Nanobody design against a fungal 2EXR domain protein

The target is a 2EXR domain-containing protein from the Leotiomycetes, and the sequence used here may be just one domain of it.

Target sequence: MFTVFPNLPSELRIKIWQQACYPRTVTLTYTSSTSSFTSSTPPPTLLSVTHESRDEALRIYTLSFGTTSQSPRTYFNPLLDTLYLPRHQEMGYDETLRDFRQLVQDPTGLLNQVRYVAIDHVNVDVKRPWESYNKAVFLRSFKHLDEIALILNADGTGAGDISPLSPTKTTQVKKASQGKLIFEELLIDPERLLKIWYYFRQSFMIEERVLEDVCRDSGREYEAFELPTVRILAKGFEDVAAANAFANGLKAGNHMQAALDMMRS

The site spans helices, strands and loops, and mixes charged, polar and hydrophobic side chains. The binder is a 115-residue nanobody (VHH), for which no reliable bound pose is found at the outset.

Starting sequence: QVQLQESGGGLVQPGGSLRLSCAASGSDISNLRMGWYRQPPGKQREWVATIRSSGKTIYADSVKGRFAISRDNAKNTVYLQMNDLKPEDTAVYYCNATDRKGVSWGQGTQVTVSS

This is the structural model for those sequences.
Amino acid sequence: MFTVFPNLPSELRIKIWQQACYPRTVTLTYTSSTSSFTSSTPPPTLLSVTHESRDEALRIYTLSFGTTSQSPRTYFNPLLDTLYLPRHQEMGYDETLRDFRQLVQDPTGLLNQVRYVAIDHVNVDVKRPWESYNKAVFLRSFKHLDEIALILNADGTGAGDISPLSPTKTTQVKKASQGKLIFEELLIDPERLLKIWYYFRQSFMIEERVLEDVCRDSGREYEAFELPTVRILAKGFEDVAAANAFANGLKAGNHMQAALDMMRS
Amino acid sequence: QVQLQESGGGLVQPGGSLRLSCAASGSDISNLRMGWYRQPPGKQREWVATIRSSGKTIYADSVKGRFAISRDNAKNTVYLQMNDLKPEDTAVYYCNATDRKGVSWGQGTQVTVSS
């Protein structure tokens, strides 16, 4: 019987736990009836492996996205995690997105630390009124973003056909929807990506001018928002077998294999 | 694989000042987001300040106007100037470095503000 990990010096064990805190996509949804944010994203597995791994994970992951009505329930690492708010199919990005900063209780200043945000791209033909404005105001909740990901979906919410070179990939994304959510680069016409990117930037700048006018007319201070890097990605789902192998290795005491698997990711 | 070492902590009276340093080795920090965190006695670690590779800074509300984060990429070092210190600033202070793939932490330096 072989168990190498417990015999490692504690400094090496801590390094392994730190490297197991890899980037995640955290999906956040608001429910009006409970006035709360919830997430379908599982909590980080390190919180439930050992006491030592939990202690290290708690140094990085913070329970976040509480409201006046509900304590925070979502673990989030603002240094690495991507915050994803999906579009509501029939309601679009409504005023709850605009009101996000007011709804979220943020006593630790987490929103100012968030680096990565993802929102769904919407074709003009299916965009609802005020949706672009609600997105722009939402993005202003995060003062130090490094990146905004525009997520293309094939589910009829306005993403359109985005994989002319890889129709099998579109089918695989739909079939693999049971795995861990990831965002991945698209193999489509670069000219189409540039048009989506340009449309977003122009739409955002227009909405910022509206916001500036609203602030001036109401006597509120307008602070300019610098648009970060914009990437265009599609939904994908990571192979559940690979993720399960890592988690199973940790729970079964196979720490060496789990650490090696983590280092390859 | 950047390694971080904090220094400059100590005992100071309320209203006093300290300058913390975070020396990095093993990698160049010029393209990294650097931050300071603190862990007060008996409490969880909390964010204090961040400086981006561009030099832009942001602060927690509790320290805004009193603390200043800066970086010297030539010396591979990040600083936290702490002014007008208060007893509630007593904590172990940690720096970190992040990129797209991971986070590196220092070992921490103790700051004690005696009332």

Residues are numbered sequentially along each chain, without an antibody numbering scheme. All structures and binding effects are computed, and none is measured. Each design is made from the running best and compared with it.

For V103A, in the binder's CDR3, predicted binding to the target is lower. The mutation trims a branched hydrophobic side chain to a methyl group. Neither version settles into a dependable pose, so contacts cannot explain the drop. The starting sequence remains the running best.

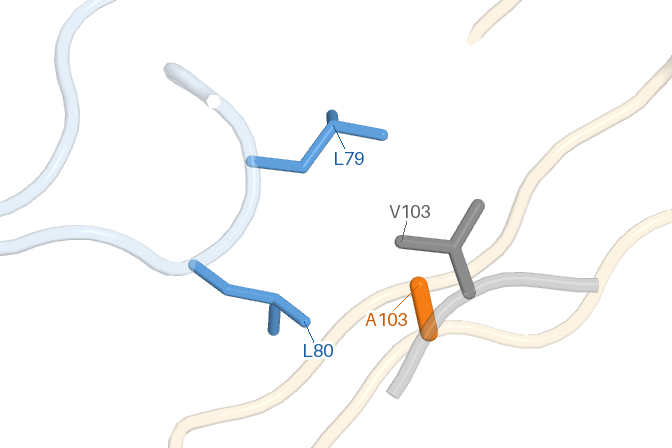
V103A near target L79 and L80, with the old side chain in gray, the new one in orange and target residues in blue. Only one of the repeated predictions is pictured each time, with dashes for its possible hydrogen bonds; a bond that most other predictions lack is treated as absent in the text.

In this model, N96W+T98A+R100M appears to leave the binder worse at binding the target. These mutations make CDR3 more hydrophobic and remove a positive charge. The pose is still uncertain, and no single mutation can be blamed. All three are dropped.

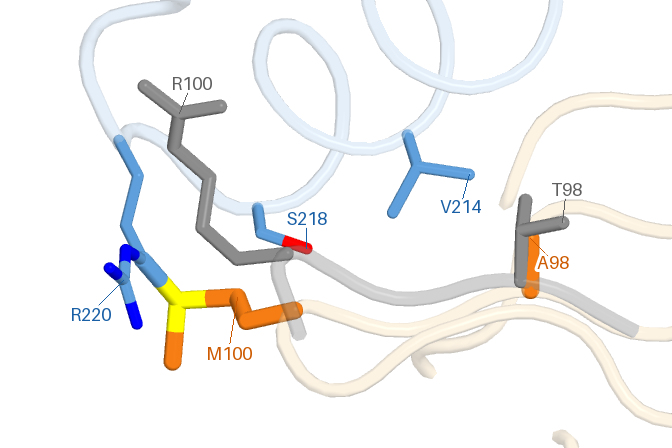
R100M and T98A with target V214, S218 and R220, the old binder laid onto the new pose.

A change is made to CDR3: G102R. The predicted outcome for binding is an improvement, and the binder now has a credible pose. Its R102 only grazes target Q19 and L80, which hardly explains the gain, though replacing a flexible glycine may help settle the loop. In this pose, binder R100 lies against target Y116 and forms a salt bridge with target E147, while binder R33 pairs with target D146. G102R becomes the running best.

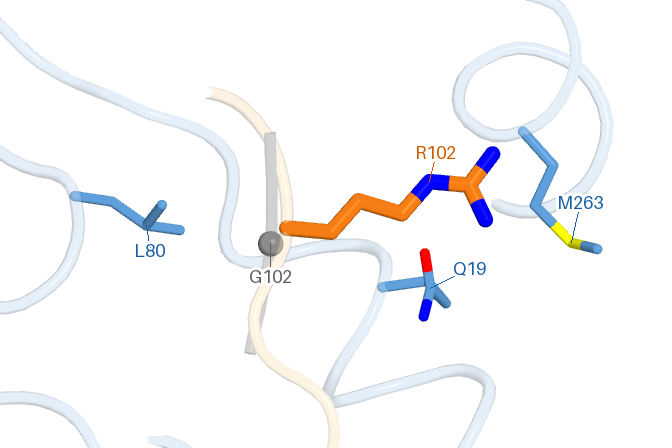
G102R with target Q19, L80 and M263.

If I had to sum up the prediction for R100V+R102Y in a word, it'd be worse, and by a wide margin. The pose becomes unreliable again. Valine can neither reach as far as arginine nor pair with target E147, and tyrosine displaces the arginine that first brought a clear pose. Either mutation could be responsible, and neither is kept.

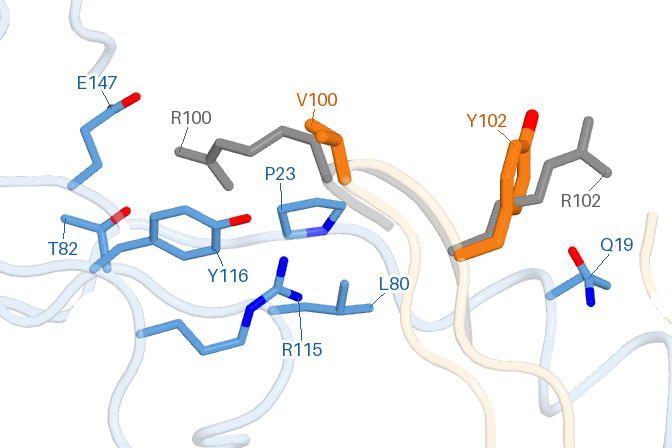
R100V and R102Y with target Q19, P23, L80, T82, R115, Y116 and E147.

Introducing R33E+R100V into the binder sharply lowers its predicted affinity for the target. In CDR1, R33 had a salt bridge with target D146 and a hydrogen bond to the backbone of target H144, and it rested against target R115 despite their shared charge. Glutamate would put a negative charge beside D146, while valine again gives up the bridge to E147. Losing both pairings plausibly explains why no convincing pose remains. The running best stands.

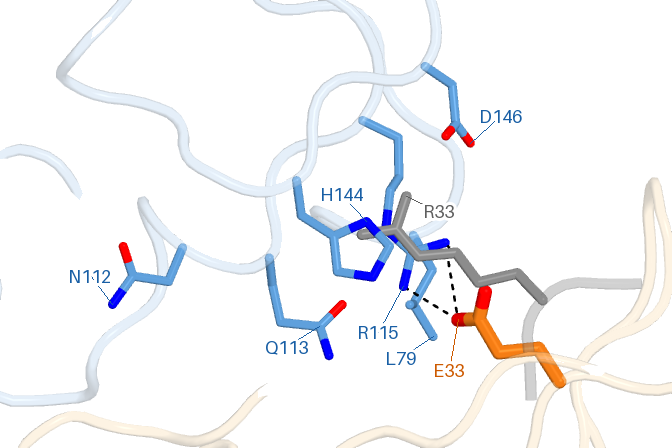
R33E with target L79, N112, Q113, R115, H144 and D146.

For R52K, in CDR2, computed binding is higher. Lysine makes the same contacts as arginine: a salt bridge with target D146 and a hydrogen bond to the backbone of target L145. Its smaller charged tip may fit this spot more easily, but the contacts themselves do not account for the gain. R52K joins G102R in the running best.

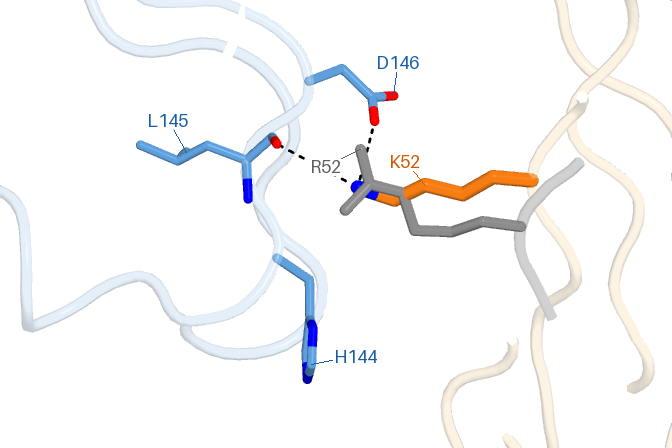
R52K with target H144, L145 and D146.

In this model, R100W appears to leave the binder far worse at binding the target, with no trustworthy pose. This design isolates position 100. The arginine hydrogen-bonded to target T82, packed against Y116 and paired with E147, although target R231 brings a like charge close by. Tryptophan offers plenty of packing surface but no charge, which suggests that bulk cannot replace arginine's polar contacts. The binder keeps R100.

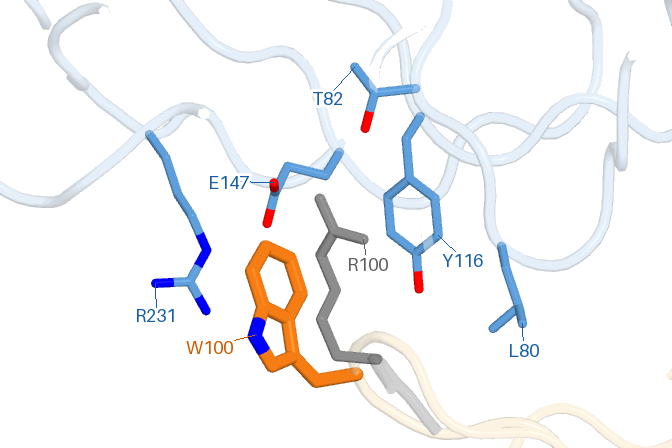
R100W with target L80, T82, Y116, E147 and R231.

The next change is K101F, in CDR3. The predicted outcome for binding is essentially no change. Lysine and phenylalanine both just brush target P23 and L80. With so little contact, this position seems to care little whether its side chain is charged or aromatic. K101 stays.

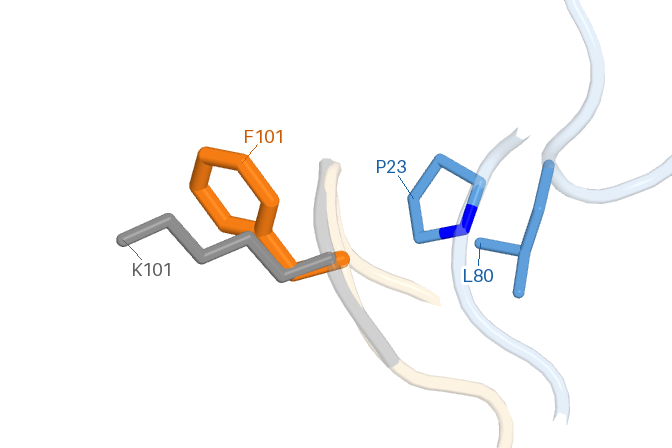
K101F with target P23 and L80.

Summed up in a word, the prediction for D99E is worse. This CDR3 aspartate made only slight contact with target L80, R115 and Y116. With glutamate, the binder's backbone hydrogen-bonds to R115, and binder K101 and R102 settle against target P23 and Q19. However, binder R100 loses its packing against target Y116, and binder K56 loses a salt bridge with target E226. The longer side chain seems to shift the interface at a net cost, and it is not carried forward.

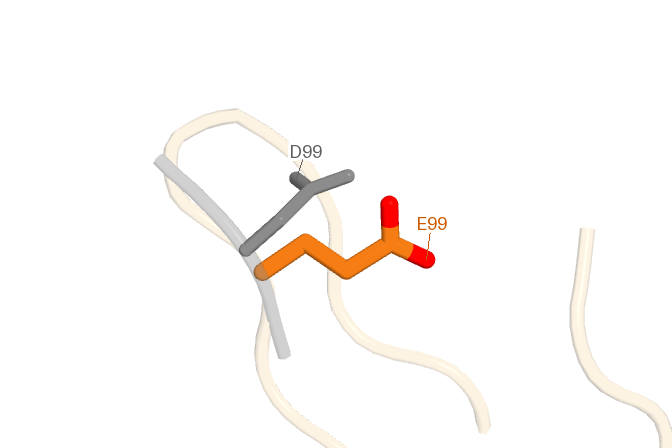
D99E, with no target residue close enough to be drawn.

Introducing R33N+V103A raises the binder's predicted affinity. Asparagine trades the salt bridge with target D146 for a hydrogen bond and removes a positive charge from beside target R115. At binder position 103, valine's packing against target L79 and L80 gives way to light contact with those leucines and Q19. Relief of charge repulsion may help, but the two effects cannot be separated. V103A alone was unfavorable in the starting sequence, so its effect may depend on context. Both mutations enter the running best.

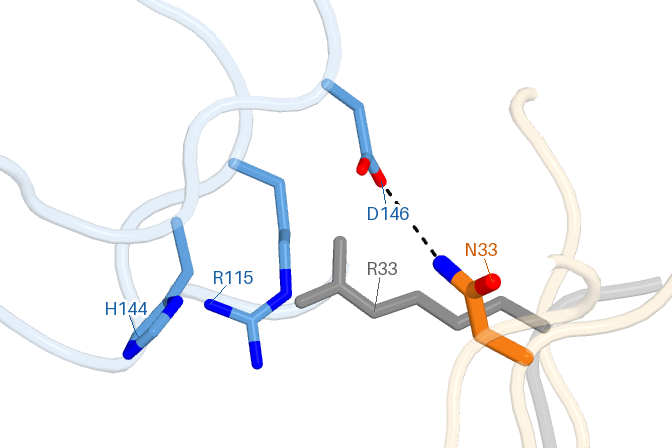
R33N with target R115, H144 and D146.

For K56S+R102H, modelled binding is lower. Binder K56, in CDR2, was only skimming target K143 and H144, and serine makes no lasting contact. Binder R102 had by now formed a hydrogen bond with target Q19, whereas the shorter histidine just grazes L80. Binder N33 gains packing against target R115, apparently too little to compensate. The lost hydrogen bond is a possible cause, as is the reduced positive charge. The running best is unchanged.

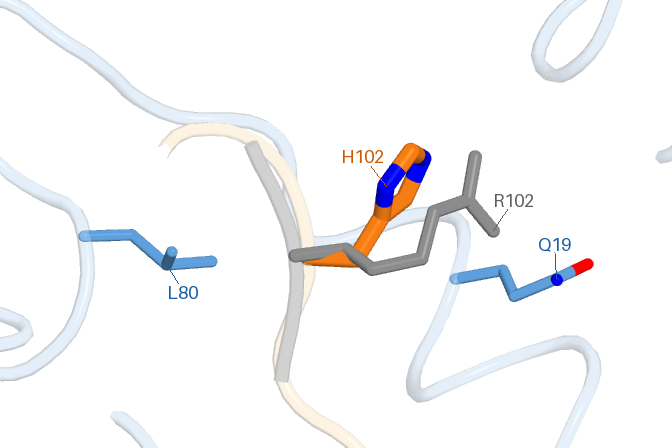
R102H with target Q19 and L80.

In this model, N33H+K52N appears to leave the binder worse at binding the target. Histidine keeps the hydrogen bond to target D146 and adds packing against it and R115. Asparagine at binder position 52 still lies against target H144, but loses lysine's hydrogen bond to that residue's backbone and its salt bridge with D146. Elsewhere, binder W47, T50 and K56 gain contacts with target N112, H144 and K143, respectively. I infer that these additions do not make up for leaving D146 without a charged partner. Both mutations are set aside.

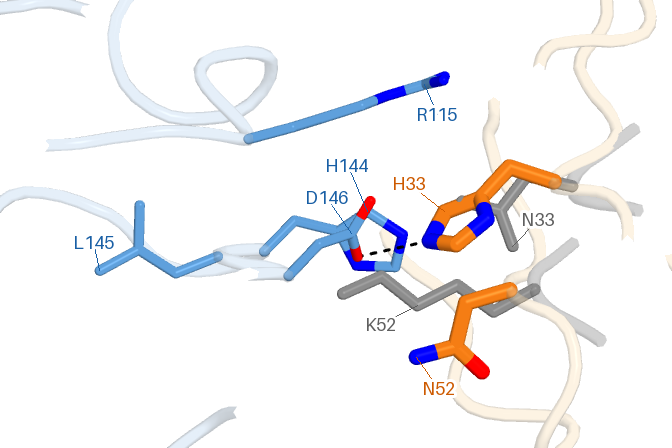
N33H and K52N with target R115, H144, L145 and D146.

A triple change is made to the binder: K52S+R100I+R102D. The predicted outcome is a steep decline, with no dependable pose. The mutations remove the side chains that paired with target D146 and E147 and hydrogen-bonded to target Q19, T82 and the L80 backbone. They also add a negative charge. The result fits a need for positive partners at this site, though the causes are entangled. None is kept.

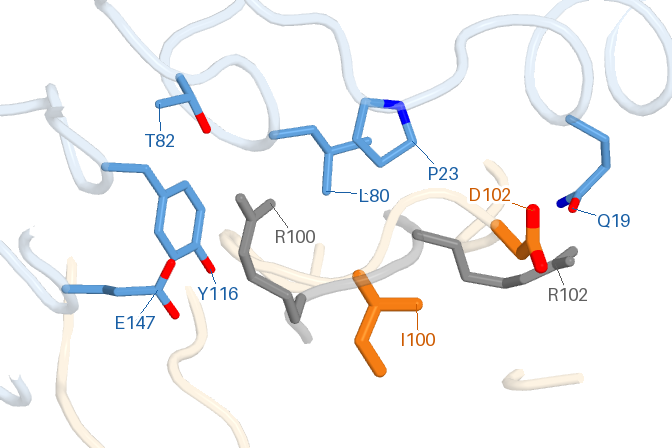
R100I and R102D with target Q19, P23, L80, T82, Y116 and E147, the variant laid onto the earlier pose.

In a word, R100L+R102S is predicted to be worse, and greatly so. Binder K52 is retained this time, yet the pose again becomes uncertain. Leucine cannot supply arginine's salt bridge or side-chain hydrogen bonds, and serine is probably too short to reach target Q19. The running best keeps both arginines.

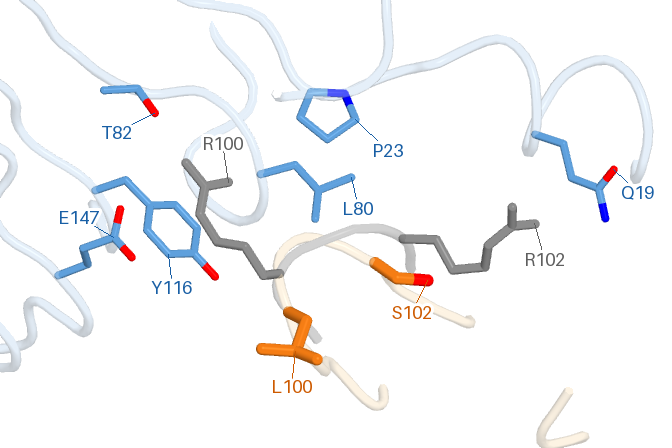
R100L and R102S with target Q19, P23, L80, T82, Y116 and E147.

Introducing N33R+I58F+T98A raises the binder's predicted affinity. The restored R33 regains its salt bridge with target D146, its hydrogen bond to the H144 backbone and its packing against the like-charged R115. In CDR2, phenylalanine takes over isoleucine's packing against target H144, offering a flat aromatic face. In CDR3, alanine only brushes target L79 and R115, where threonine packed against L79. Meanwhile, binder N96 moves against L79, W47 meets target N112, and the D99 backbone hydrogen-bonds to R115. No one mutation can take the credit, but arginine's return cautions against crediting the earlier gain to R33N alone. This design becomes the running best.

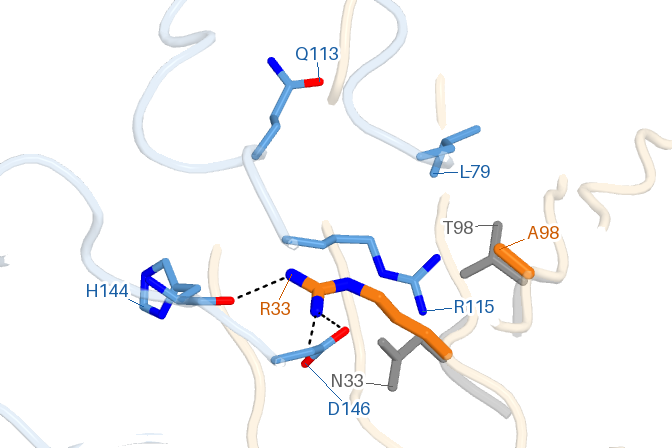
N33R and T98A with target L79, Q113, R115, H144 and D146.

That last design is the best overall. It carries R52K+I58F+T98A+G102R+V103A, has a confidently modelled interface, and is predicted to bind far better than the start.

Final sequence: QVQLQESGGGLVQPGGSLRLSCAASGSDISNLRMGWYRQPPGKQREWVATIKSSGKTFYADSVKGRFAISRDNAKNTVYLQMNDLKPEDTAVYYCNAADRKRASWGQGTQVTVSS

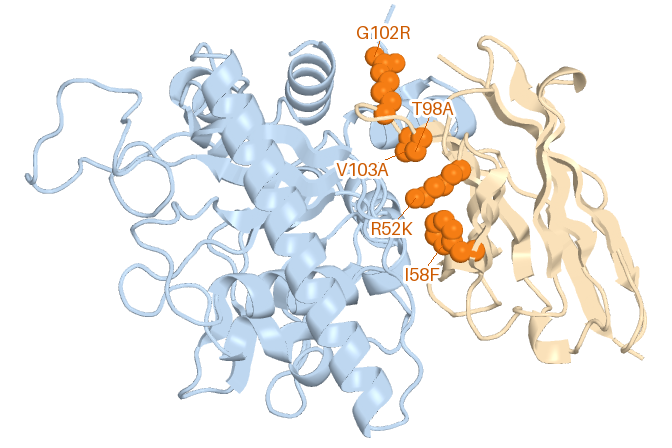
The final complex, with the target in pale blue, the binder in pale orange and side chains that differ from the start as orange spheres.

The predictions favor a binder that meets target D146 and E147 with long, positively charged side chains. The clearest case is arginine at binder position 100, which pairs with E147 and lies against Y116. Target D146 is served by lysine at binder position 52, which does better than arginine, and by arginine at 33, where asparagine is also workable. Arginine is favored at binder position 102, although its direct contact is modest, while position 101 accepts lysine or phenylalanine.

Around these charges, the final model favors close packing. Binder F58 rests on target H144, and binder N96 and A103 on target L79, with A103 also against L80. The framework, never mutated here, contributes too: binder W47 lies against target N112 and Q113, W105 against Q18 and L79, and R45 against R59 despite the like charge. The predictions argue against hydrophobic replacements at binder position 100 and against lengthening D99 to glutamate. They also disfavor neutral residues at 52 and acidic ones at 33 or 102, though these were tried only alongside other mutations.